An arginine stood out among the largely hydrophobic side chains at this site on a bacterial type IV Mrr domain-containing restriction endonuclease. The starting design, a 63-residue minibinder, lay across the site with two helices. All structures and outcomes here are model-based predictions, untested by experiment.

Target sequence: MRDERIGRSPDVAKAAARHNTETDEMLKQALAEMDPYAFEQMIGDLLSAMGYQDVEVTSATGDKGVDVVGVIQMGITDVTEVIQVKRRRGNIGRPVVDGLRGALPYHKAIRGTIITLGGFSSGCKEAAVFPGAAPITLIDGDQLLKLLFKHEIGVSKREIAVWDFDDDYFADRGEDDEEPNDNI

Starting binder: SELELLRKKYSSSKEYFEKEIKKSSGLSSSEVSSIVEELMEFFYNTPSIVNYYELKDGKFVKI

In silico complex, binder last:
């Protein structure tokens, strides 16, 4: 670590980390405050960025707790996945998994996903992966944020070049009777 | 271990998809197997952030 001077790369890194933390907090607040339909549209955008096709945000009555439907095309066949969104901070329990799994036939889906701003109980996690039953993927609030950043939904990434002086290159050149640096 | 749990989830899901796709499509077992392999790569490599592992040559490798 170079600790001889203040105002070099460490200061830039600290400022960037603080900015990214503020961006993270702004995104978290925006997610919690969004109109419910706009949130579902954002999930639709995320699914499209992840490679799902024919993404549809449902608003129809009788969809039995399904908020977004997406399709994965596999050659001559299509696989349908249904997504349920729960915008709350507490843990999601087993009944939500059971309900979504029960809704799969109505959409001719073979798997589902639950997305929440909070987390999942241990009972929920156990129910989500039950042998012989349709798999249910669980995405908690932290995982959702990572996906949004990765796919730049609600955020955008920029990179800034930073040049540092190479103290080491100059410090050893005039006093050393060791062999010249012939590594690499 | 977490990797053992992931392997069990993978195997259970693969078996389930093979049964369901064969039932709904009427395709041959080899056609279904090919489709399911592609589907499993979609779910487990796109995007790897959720799983912390990527599927490479039939094996999970940590990222």
């Amino acid at each position: 670590m170079r600790d001889e001077r203040i105002g070099r790369s460490p200061d830039v890194a600290k400022a960037a980390a603080r900015h990214n933390t503020e961006t993270d907090e702004m995104l978290k607040q925006a997610l919690a405050e969004m109109d419910p339909y706009a949130f579902e549209q954002m999930i639709g955008d995320l699914l499209s960025a992840m490679g799902y096709q024919d993404v549809e945000v449902t608003s129809a009555t009788g969809d039995k707790g399904v908020d977004v439907v997406g399709v994965i095309q596999m050659g001559i066949t299509d696989v349908t996945e249904v997504i349920q969104v729960k915008r709350r901070r507490g843990n999601i329990g087993r009944p939500v998994v059971d309900g979504l799994r029960g809704a799969l036939p109505y959409h001719k889906a073979i798997r589902g996903t639950i997305i929440t701003l909070g987390g999942f109980s241990s009972g929920c996690k156990e129910a989500a992966v039950f042998p012989g039953a349709a798999p249910i993927t669980l995405i908690d609030g932290d995982q959702l944020l990572k996906l949004l950043f990765k796919h730049e939904i609600g955020v955008s990434k920029r990179e800034i070049a930073v040049w540092d002086f190479d103290d080491d290159y100059f410090a050893d050149r005039g006093e050393d009777d060791e062999e010249p640096n012939d590594n690499i | 271990s977490e990797l053992e749990l992931l392997r069990k989830k993978y195997s259970s899901s693969k078996e389930y998809f093979e049964k369901e796709i064969k039932k709904s499509s009427g395709l041959s077992s080899s056609e279904v197997s090919s489709i399911v392999e592609e589907l499993m790569e979609f779910f487990y490599n796109t995007p790897s952030i959720v799983n912390y592992y990527e599927l490479k040559d039939g094996k999970f490798v940590k990222i």

The binder's first helix covered the target's Ile110, Arg111 and the loop from Val129 to Pro135. Its second helix crossed the target's Ile72, Met74 and Val79 and continued toward Met50 and Leu147. Below, mutated residues always belong to the binder, and the residues they touch belong to the target.

The first variant had methionine in place of Ile21, valine in place of Leu27 and phenylalanine in place of Leu39. Ile21 had rested on Ile110, loop residue Leu27 had grazed Ile76, and Leu39 had sat against Ile72, Met74 and Val79. The combination was predicted to reduce affinity. No reliable pose emerged, so the cause remained unclear.

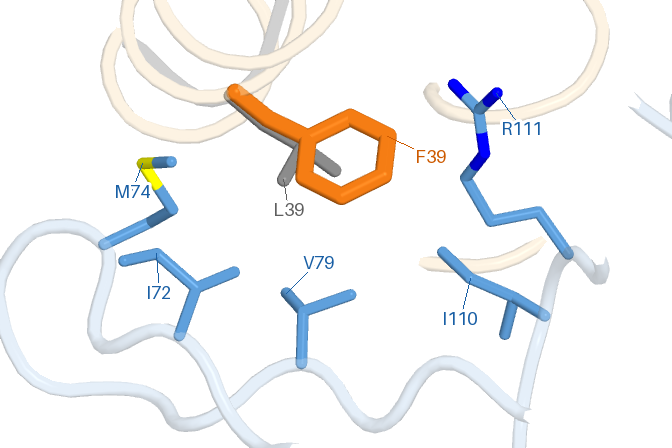
Phenylalanine in place of Leu39 near target Ile72, Met74 and Val79, with the old side chain gray, the new one orange and target residues blue. Here and below, any dashes link polar atoms that lie close in one sampled model; some don't hold up in repeat predictions, and the text doesn't count them.

Tyrosine in place of Ser13 came with arginine in place of Phe43. The serine had touched Pro135, and the phenylalanine Ile72 and Arg111. Incorporating both lowered predicted affinity. The placement was uncertain, though a positive charge beside the target's Arg111 may have been unfavorable.

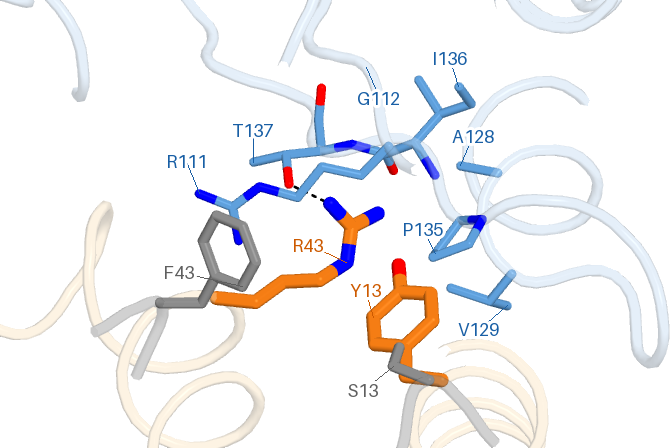
Arginine in place of Phe43 and tyrosine in place of Ser13, with target Arg111 and Pro135.

Next came methionine in place of Tyr16, tryptophan in place of Phe17 and isoleucine in place of Leu39. Tyr16 had covered Ile110 and Gly132 through Pro135, Phe17 had met Ile110, Arg111 and Pro135, and Leu39 had occupied the Ile72 patch. Set against the starting design, modelled binding was inferior. Without a dependable pose, no single mutation could be blamed.

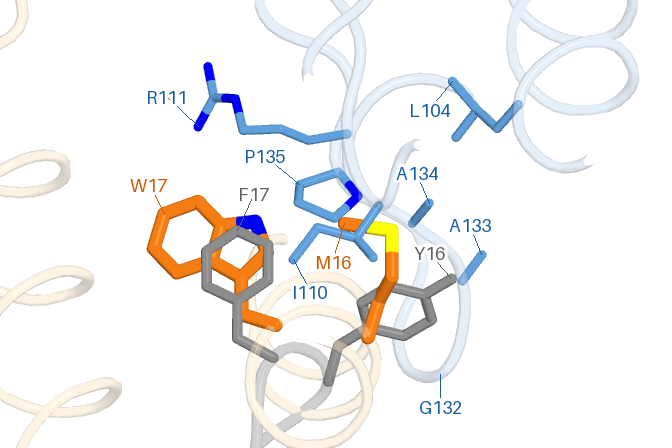
Methionine in place of Tyr16 and tryptophan in place of Phe17, overlaid on the earlier pose near target Ile110, Arg111 and Pro135.

Valine in place of Leu39 was tried alone, at the contact with Ile72, Met74 and Val79. It weakened the predicted interaction. The pose was unresolved, but the shorter, branched side chain plausibly fitted this patch less well and favored the helix less.

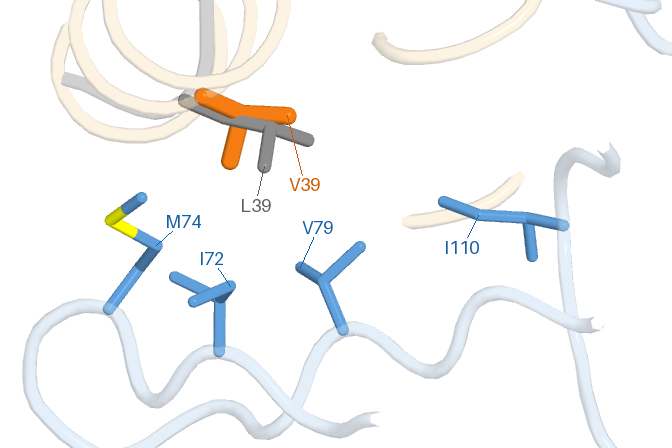
Valine in place of Leu39, with target Ile72, Met74 and Val79.

Another variant combined glutamate in place of Lys9, histidine in place of Leu39 and leucine in place of Phe43. Lys9 had leaned on Val129, while the other two had shared Ile72. Computed binding went down, again with no trustworthy pose. Polar histidine seemed a poor match for hydrophobic surroundings, although its effect was not isolated.

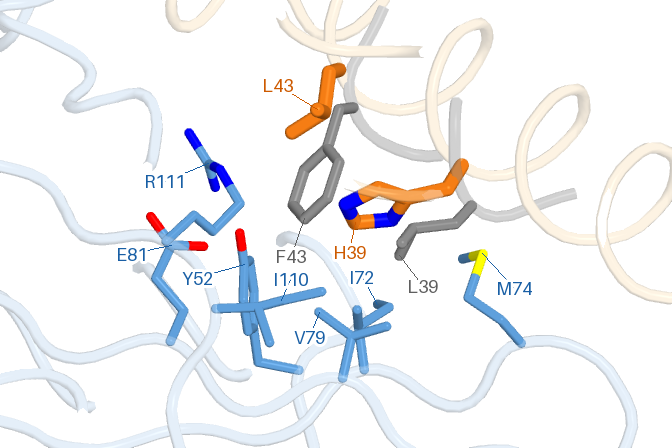
Histidine in place of Leu39 and leucine in place of Phe43, with target Ile72, Val79 and Arg111.

Serine in place of Thr46 removed a methyl group from a second-helix residue that had only brushed Met50. The target was predicted to be engaged about as well as before. The pose was uncertain, but so marginal a contact probably offered little to lose. The starting design remained the current lead.

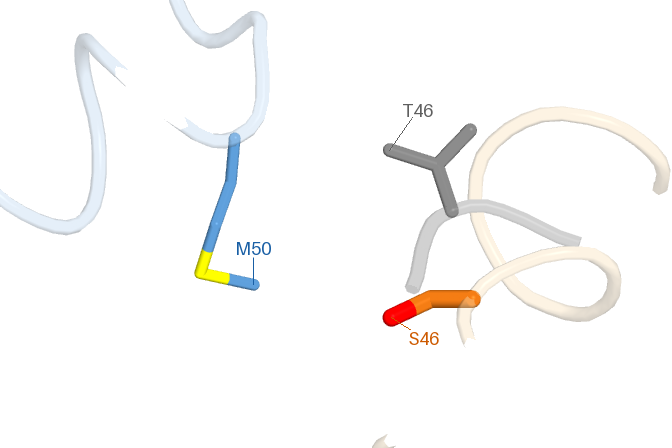
Serine in place of Thr46, overlaid on the earlier pose beside target Met50.

Tyrosine in place of Phe17 was paired with arginine in place of Pro47. Phe17 had lain against Ile110, Arg111 and Pro135, and Pro47 against Met50 and Leu147. The pair was strongly affinity-enhancing in the prediction and became the current lead. Tyr17 kept the ring contacts and added a hydrogen bond to Arg111. Arg47 formed a salt bridge with Glu81 and a hydrogen bond to the target's Tyr52, despite approaching the like-charged Arg111. The binder's Tyr16 and Asn45 also gained hydrogen bonds. Added polar pairing likely helped, as perhaps did removing proline from a helix, but the mutations shared the credit.

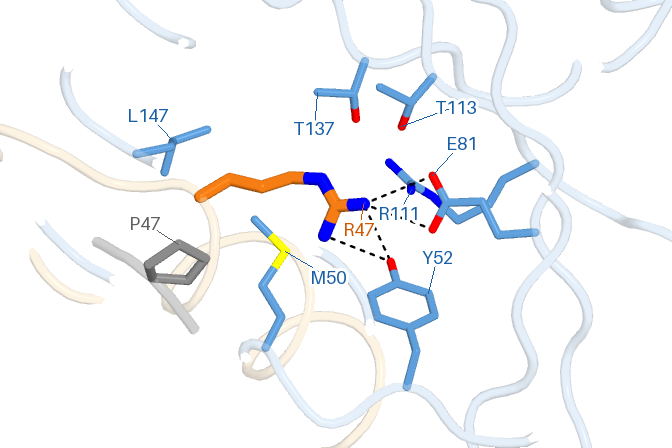
Arginine in place of Pro47, with target Tyr52, Glu81 and Arg111.

Tyrosine in place of Ser12 enlarged a first-helix residue that had scarcely reached Pro131. This raised predicted affinity, and the variant became the current lead. The ring settled against Val129 and Pro131, probably burying loop surface that serine had left open. The binder's Ile21 and Ile49 gained packing, while Tyr16 lost its hydrogen bond to the Ile110 backbone.

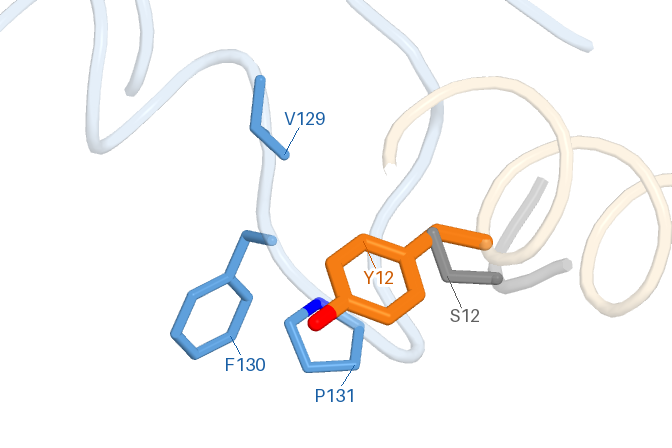
Tyrosine in place of Ser12, with target Val129, Phe130 and Pro131.

The following variant carried arginine in place of both Lys9 and Tyr12, and tyrosine in place of Phe42. The first two had touched Val129, with Tyr12 also on Pro131. Phe42 had nestled among Met50, Gly51, Tyr52, Ile72 and Met74. Compared with the current lead, predicted binding was far inferior. Arg9 hydrogen-bonded to Thr137 and the Ile136 backbone, Arg12 to the Val129 backbone, and Tyr42 to the Met50 backbone. However, Tyr42 left Gly51 and Tyr52, and other packing disappeared. The new bonds apparently could not repay the lost hydrophobic contact.

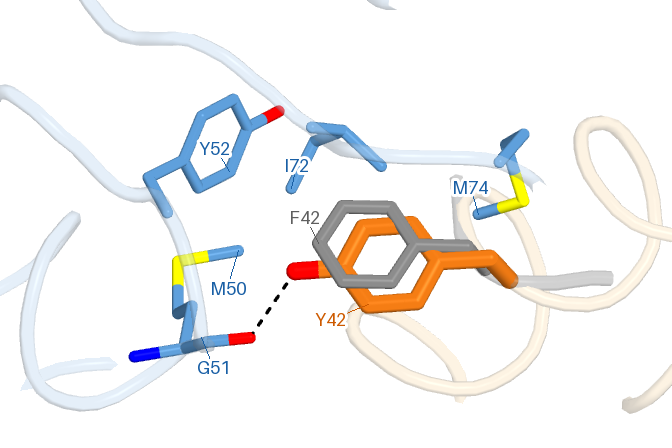
Tyrosine in place of Phe42, with target Met50, Tyr52, Ile72 and Met74.

Arginine was then put in place of both Lys8, which had no stable contact, and the binder's loop residue Tyr52, which had hydrogen-bonded to Lys146. The modelled interaction was essentially unchanged, and the current lead stayed. Neither arginine held on to the target, suggesting that this peripheral hydrogen bond mattered little.

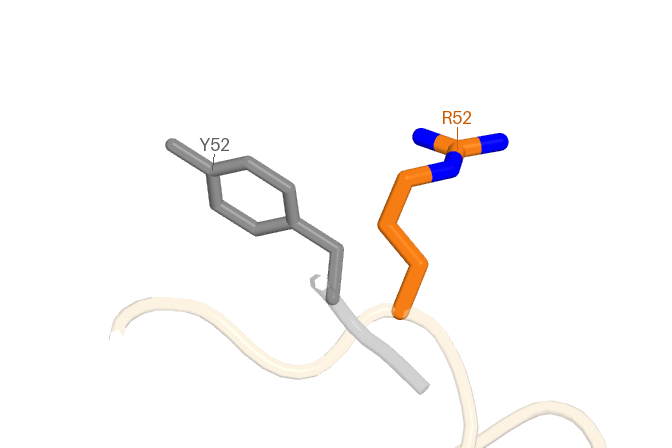
Arginine in place of binder Tyr52, with the old binder overlaid on the new pose and no target residue close enough to draw.

Tryptophan in place of Tyr17 accompanied asparagine in place of Ile21. Both old residues had packed against Ile110, with Tyr17 also on Arg111 and Pro135, and Ile21 on Val79. Predicted binding fell sharply. No credible pose was obtained, but a bulkier ring and a polar amide may both have suited the Ile110 surface poorly.

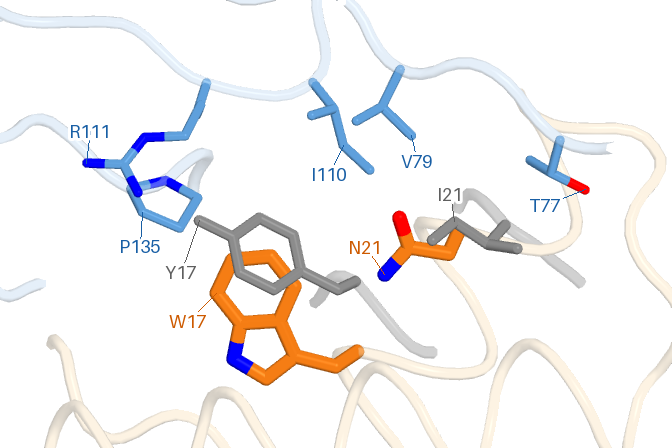
Tryptophan in place of Tyr17 and asparagine in place of Ile21, overlaid on the earlier pose near target Val79, Ile110 and Arg111.

Valine in place of Leu5, which had made no lasting contact, came with lysine in place of Phe43, the neighbor of Ile72 and Arg111. The modelled target was engaged far worse than by the current lead, and the pose was indeterminate. As with arginine at this position, repulsion from Arg111 was a plausible but unproven cause.

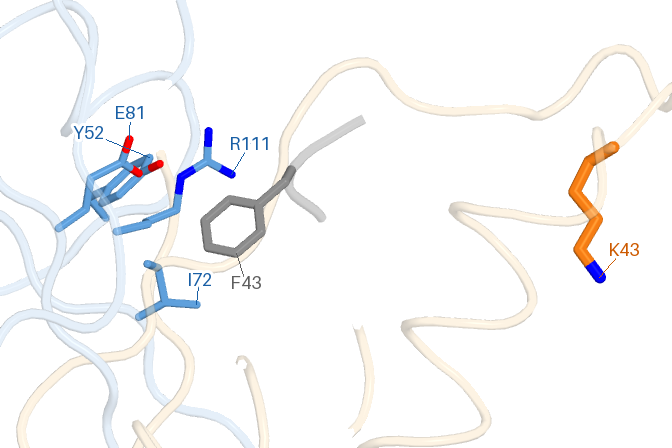
Lysine in place of Phe43, overlaid on the earlier pose near target Ile72, Glu81 and Arg111.

On the first helix, phenylalanine went in place of both Ser13 and Tyr16, and leucine in place of Tyr17. All three had been near Pro135, the serine only marginally, and both tyrosines had covered Ile110. The set was computed to be strongly affinity-reducing. Phe13 reached Arg111 and Pro135, and Phe16 preserved its predecessor's packing. Leu17 retained only Ile110, however, and the binder's Ile21 lost its contacts. Losing the ring at 17 seemed the likeliest cost.

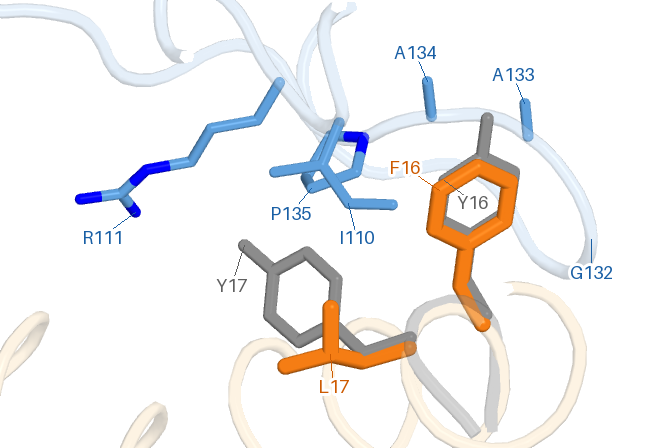
Phenylalanine in place of Tyr16 and leucine in place of Tyr17, with target Ile110, Arg111 and Pro135.

Methionine in place of Ile21 was combined with arginine in place of Phe42 and leucine in place of the binder's Tyr52. The old residues had respectively contacted Val79 and Ile110, the surface from Met50 to Met74, and Lys146. Incorporating these greatly reduced predicted affinity. Met21 only skimmed Ile110, Arg42 kept just Ile72 and Met74, and Leu52 had no consistent partner. Since the binder's Tyr52 had been replaced before without penalty, thinner packing at 21 and 42 was the more probable explanation.

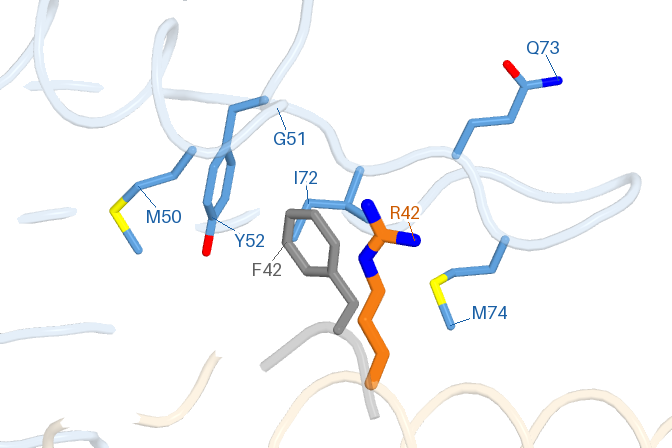
Arginine in place of Phe42, with target Met50, Tyr52, Ile72 and Met74.

Leucine in place of Arg7, glutamate in place of Lys9 and isoleucine in place of Phe43 were tested together. Arg7 had lacked a regular partner, Lys9 had touched Val129, and Phe43 had met Ile72 and Arg111. Against the current lead, predicted binding was superior, and all three were carried forward. Leu7 stayed off the interface, Glu9 kept Val129, and Ile43 kept only Arg111. Several other contacts vanished, so the contacts did not explain the gain. Reduced positive charge on the binder was one possibility.

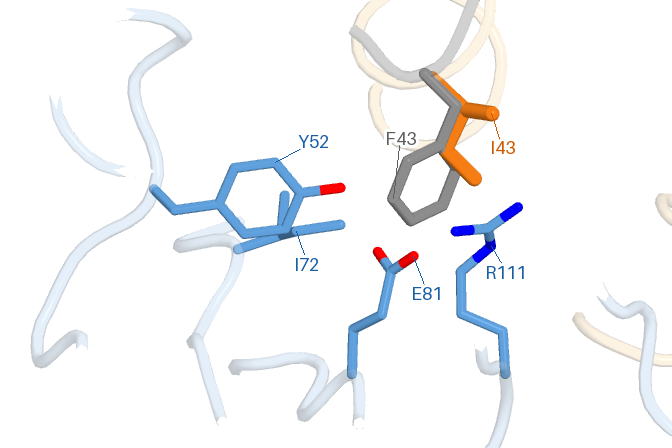
Isoleucine in place of Phe43, with target Ile72, Glu81 and Arg111.

Three rings were exchanged next, with valine in place of Tyr12, alanine in place of Tyr17 and methionine in place of Phe42. Tyr12 had covered Val129 and Pro131. Tyr17 had packed on Ile110 and Pro135 and hydrogen-bonded to Arg111, while Phe42 now lay on Gly51, Tyr52 and Ile72. The modelled interaction weakened greatly. Val12 and Met42 kept the same partners, but Ala17 was left just grazing Ile110, again pointing toward position 17.

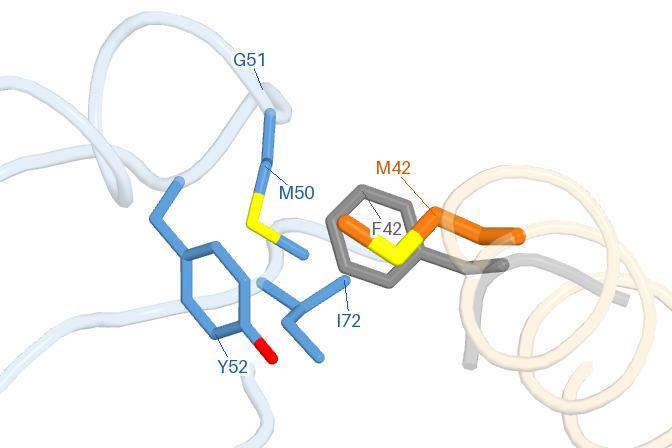
Methionine in place of Phe42, with target Gly51, Tyr52 and Ile72.

Along the second helix, phenylalanine went in place of both Ile35 and Thr46, and asparagine in place of Val50. Ile35 had touched Met74 and Thr77, Thr46 had rested on Met50, and Val50 on Gln143, Lys146 and Leu147. Computed binding dropped steeply. Phe35 extended to Asp78 and Val79, but the binder's Glu38 and Leu39 lost Met74. Phe46 made only glancing contact, and Asn50 traded its packing for a hydrogen bond to Lys146. The larger rings may have disturbed the seating of the helix.

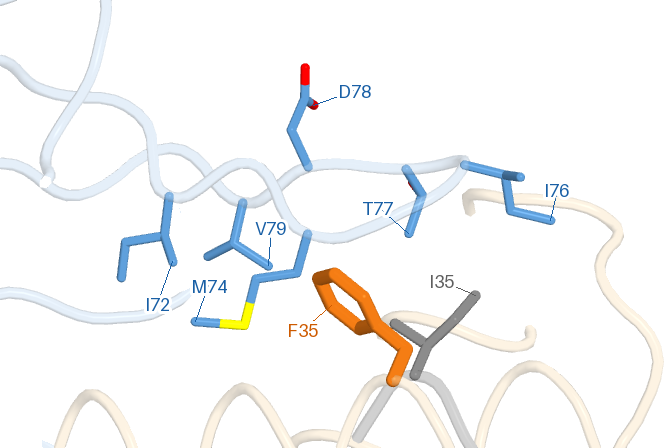
Phenylalanine in place of Ile35, with target Met74, Thr77, Asp78 and Val79.

Valine in place of Phe42 tested, on its own, the contact with Gly51, Tyr52 and Ile72. The target was predicted to be engaged worse than by the current lead. Val42 reached only Ile72, and the binder's Thr46 lost Met50. Valine was probably too small to span the surface that the ring had covered.

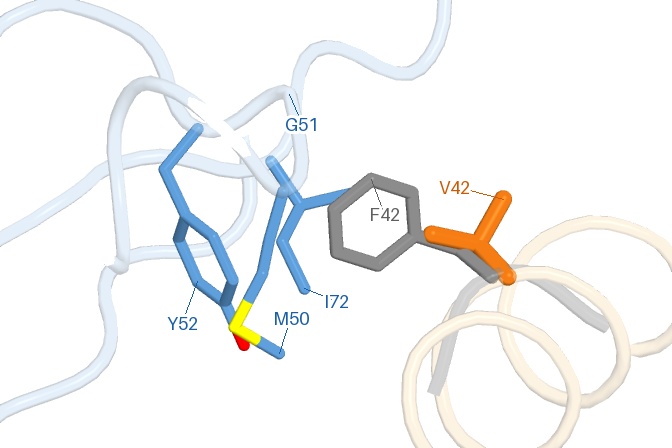
Valine in place of Phe42, with target Met50, Gly51, Tyr52 and Ile72.

The best design overall carried Leu7, Glu9, Tyr12, Tyr17, Ile43 and Arg47. It had a confidently modelled interface and was predicted to bind far better than the starting design.

Final binder: SELELLLKEYSYSKEYYEKEIKKSSGLSSSEVSSIVEELMEFIYNTRSIVNYYELKDGKFVKI

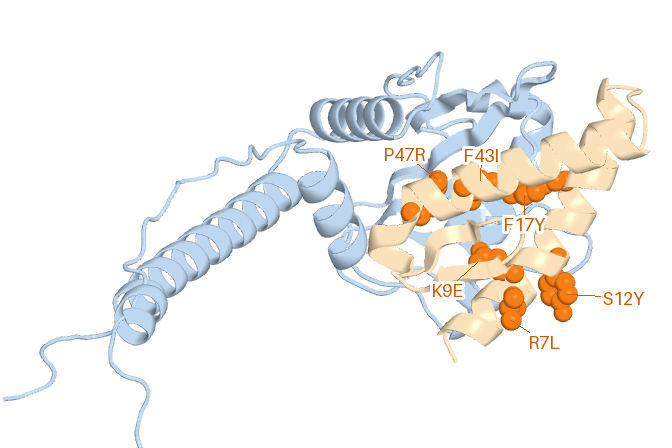
The final complex, with the target pale blue, the binder pale orange and side chains that differ from the start shown as orange spheres.

For this target, the predictions favored aromatic rings along the binder's first helix: Tyr12 on the target's Val129 and Pro131, Tyr16 over Gly132 through Pro135, and Tyr17 on Ile110 with a hydrogen bond to Arg111, alongside a hydrophobic Ile21. On the second helix they favored Leu39 and Phe42 around the target's Ile72, an uncharged Ile43 beside Arg111, and Arg47 reaching Glu81 and the target's Tyr52. The support was most direct for binder positions 12, 39 and 42, each of which was mutated alone. The predictions disfavored shrinking 39 or 42 to valine. With less certainty, they disfavored positive charge at 43, tryptophan or a nonaromatic residue at 17, added bulk at 35 and 46, and hydrogen bonds gained at the expense of hydrophobic packing.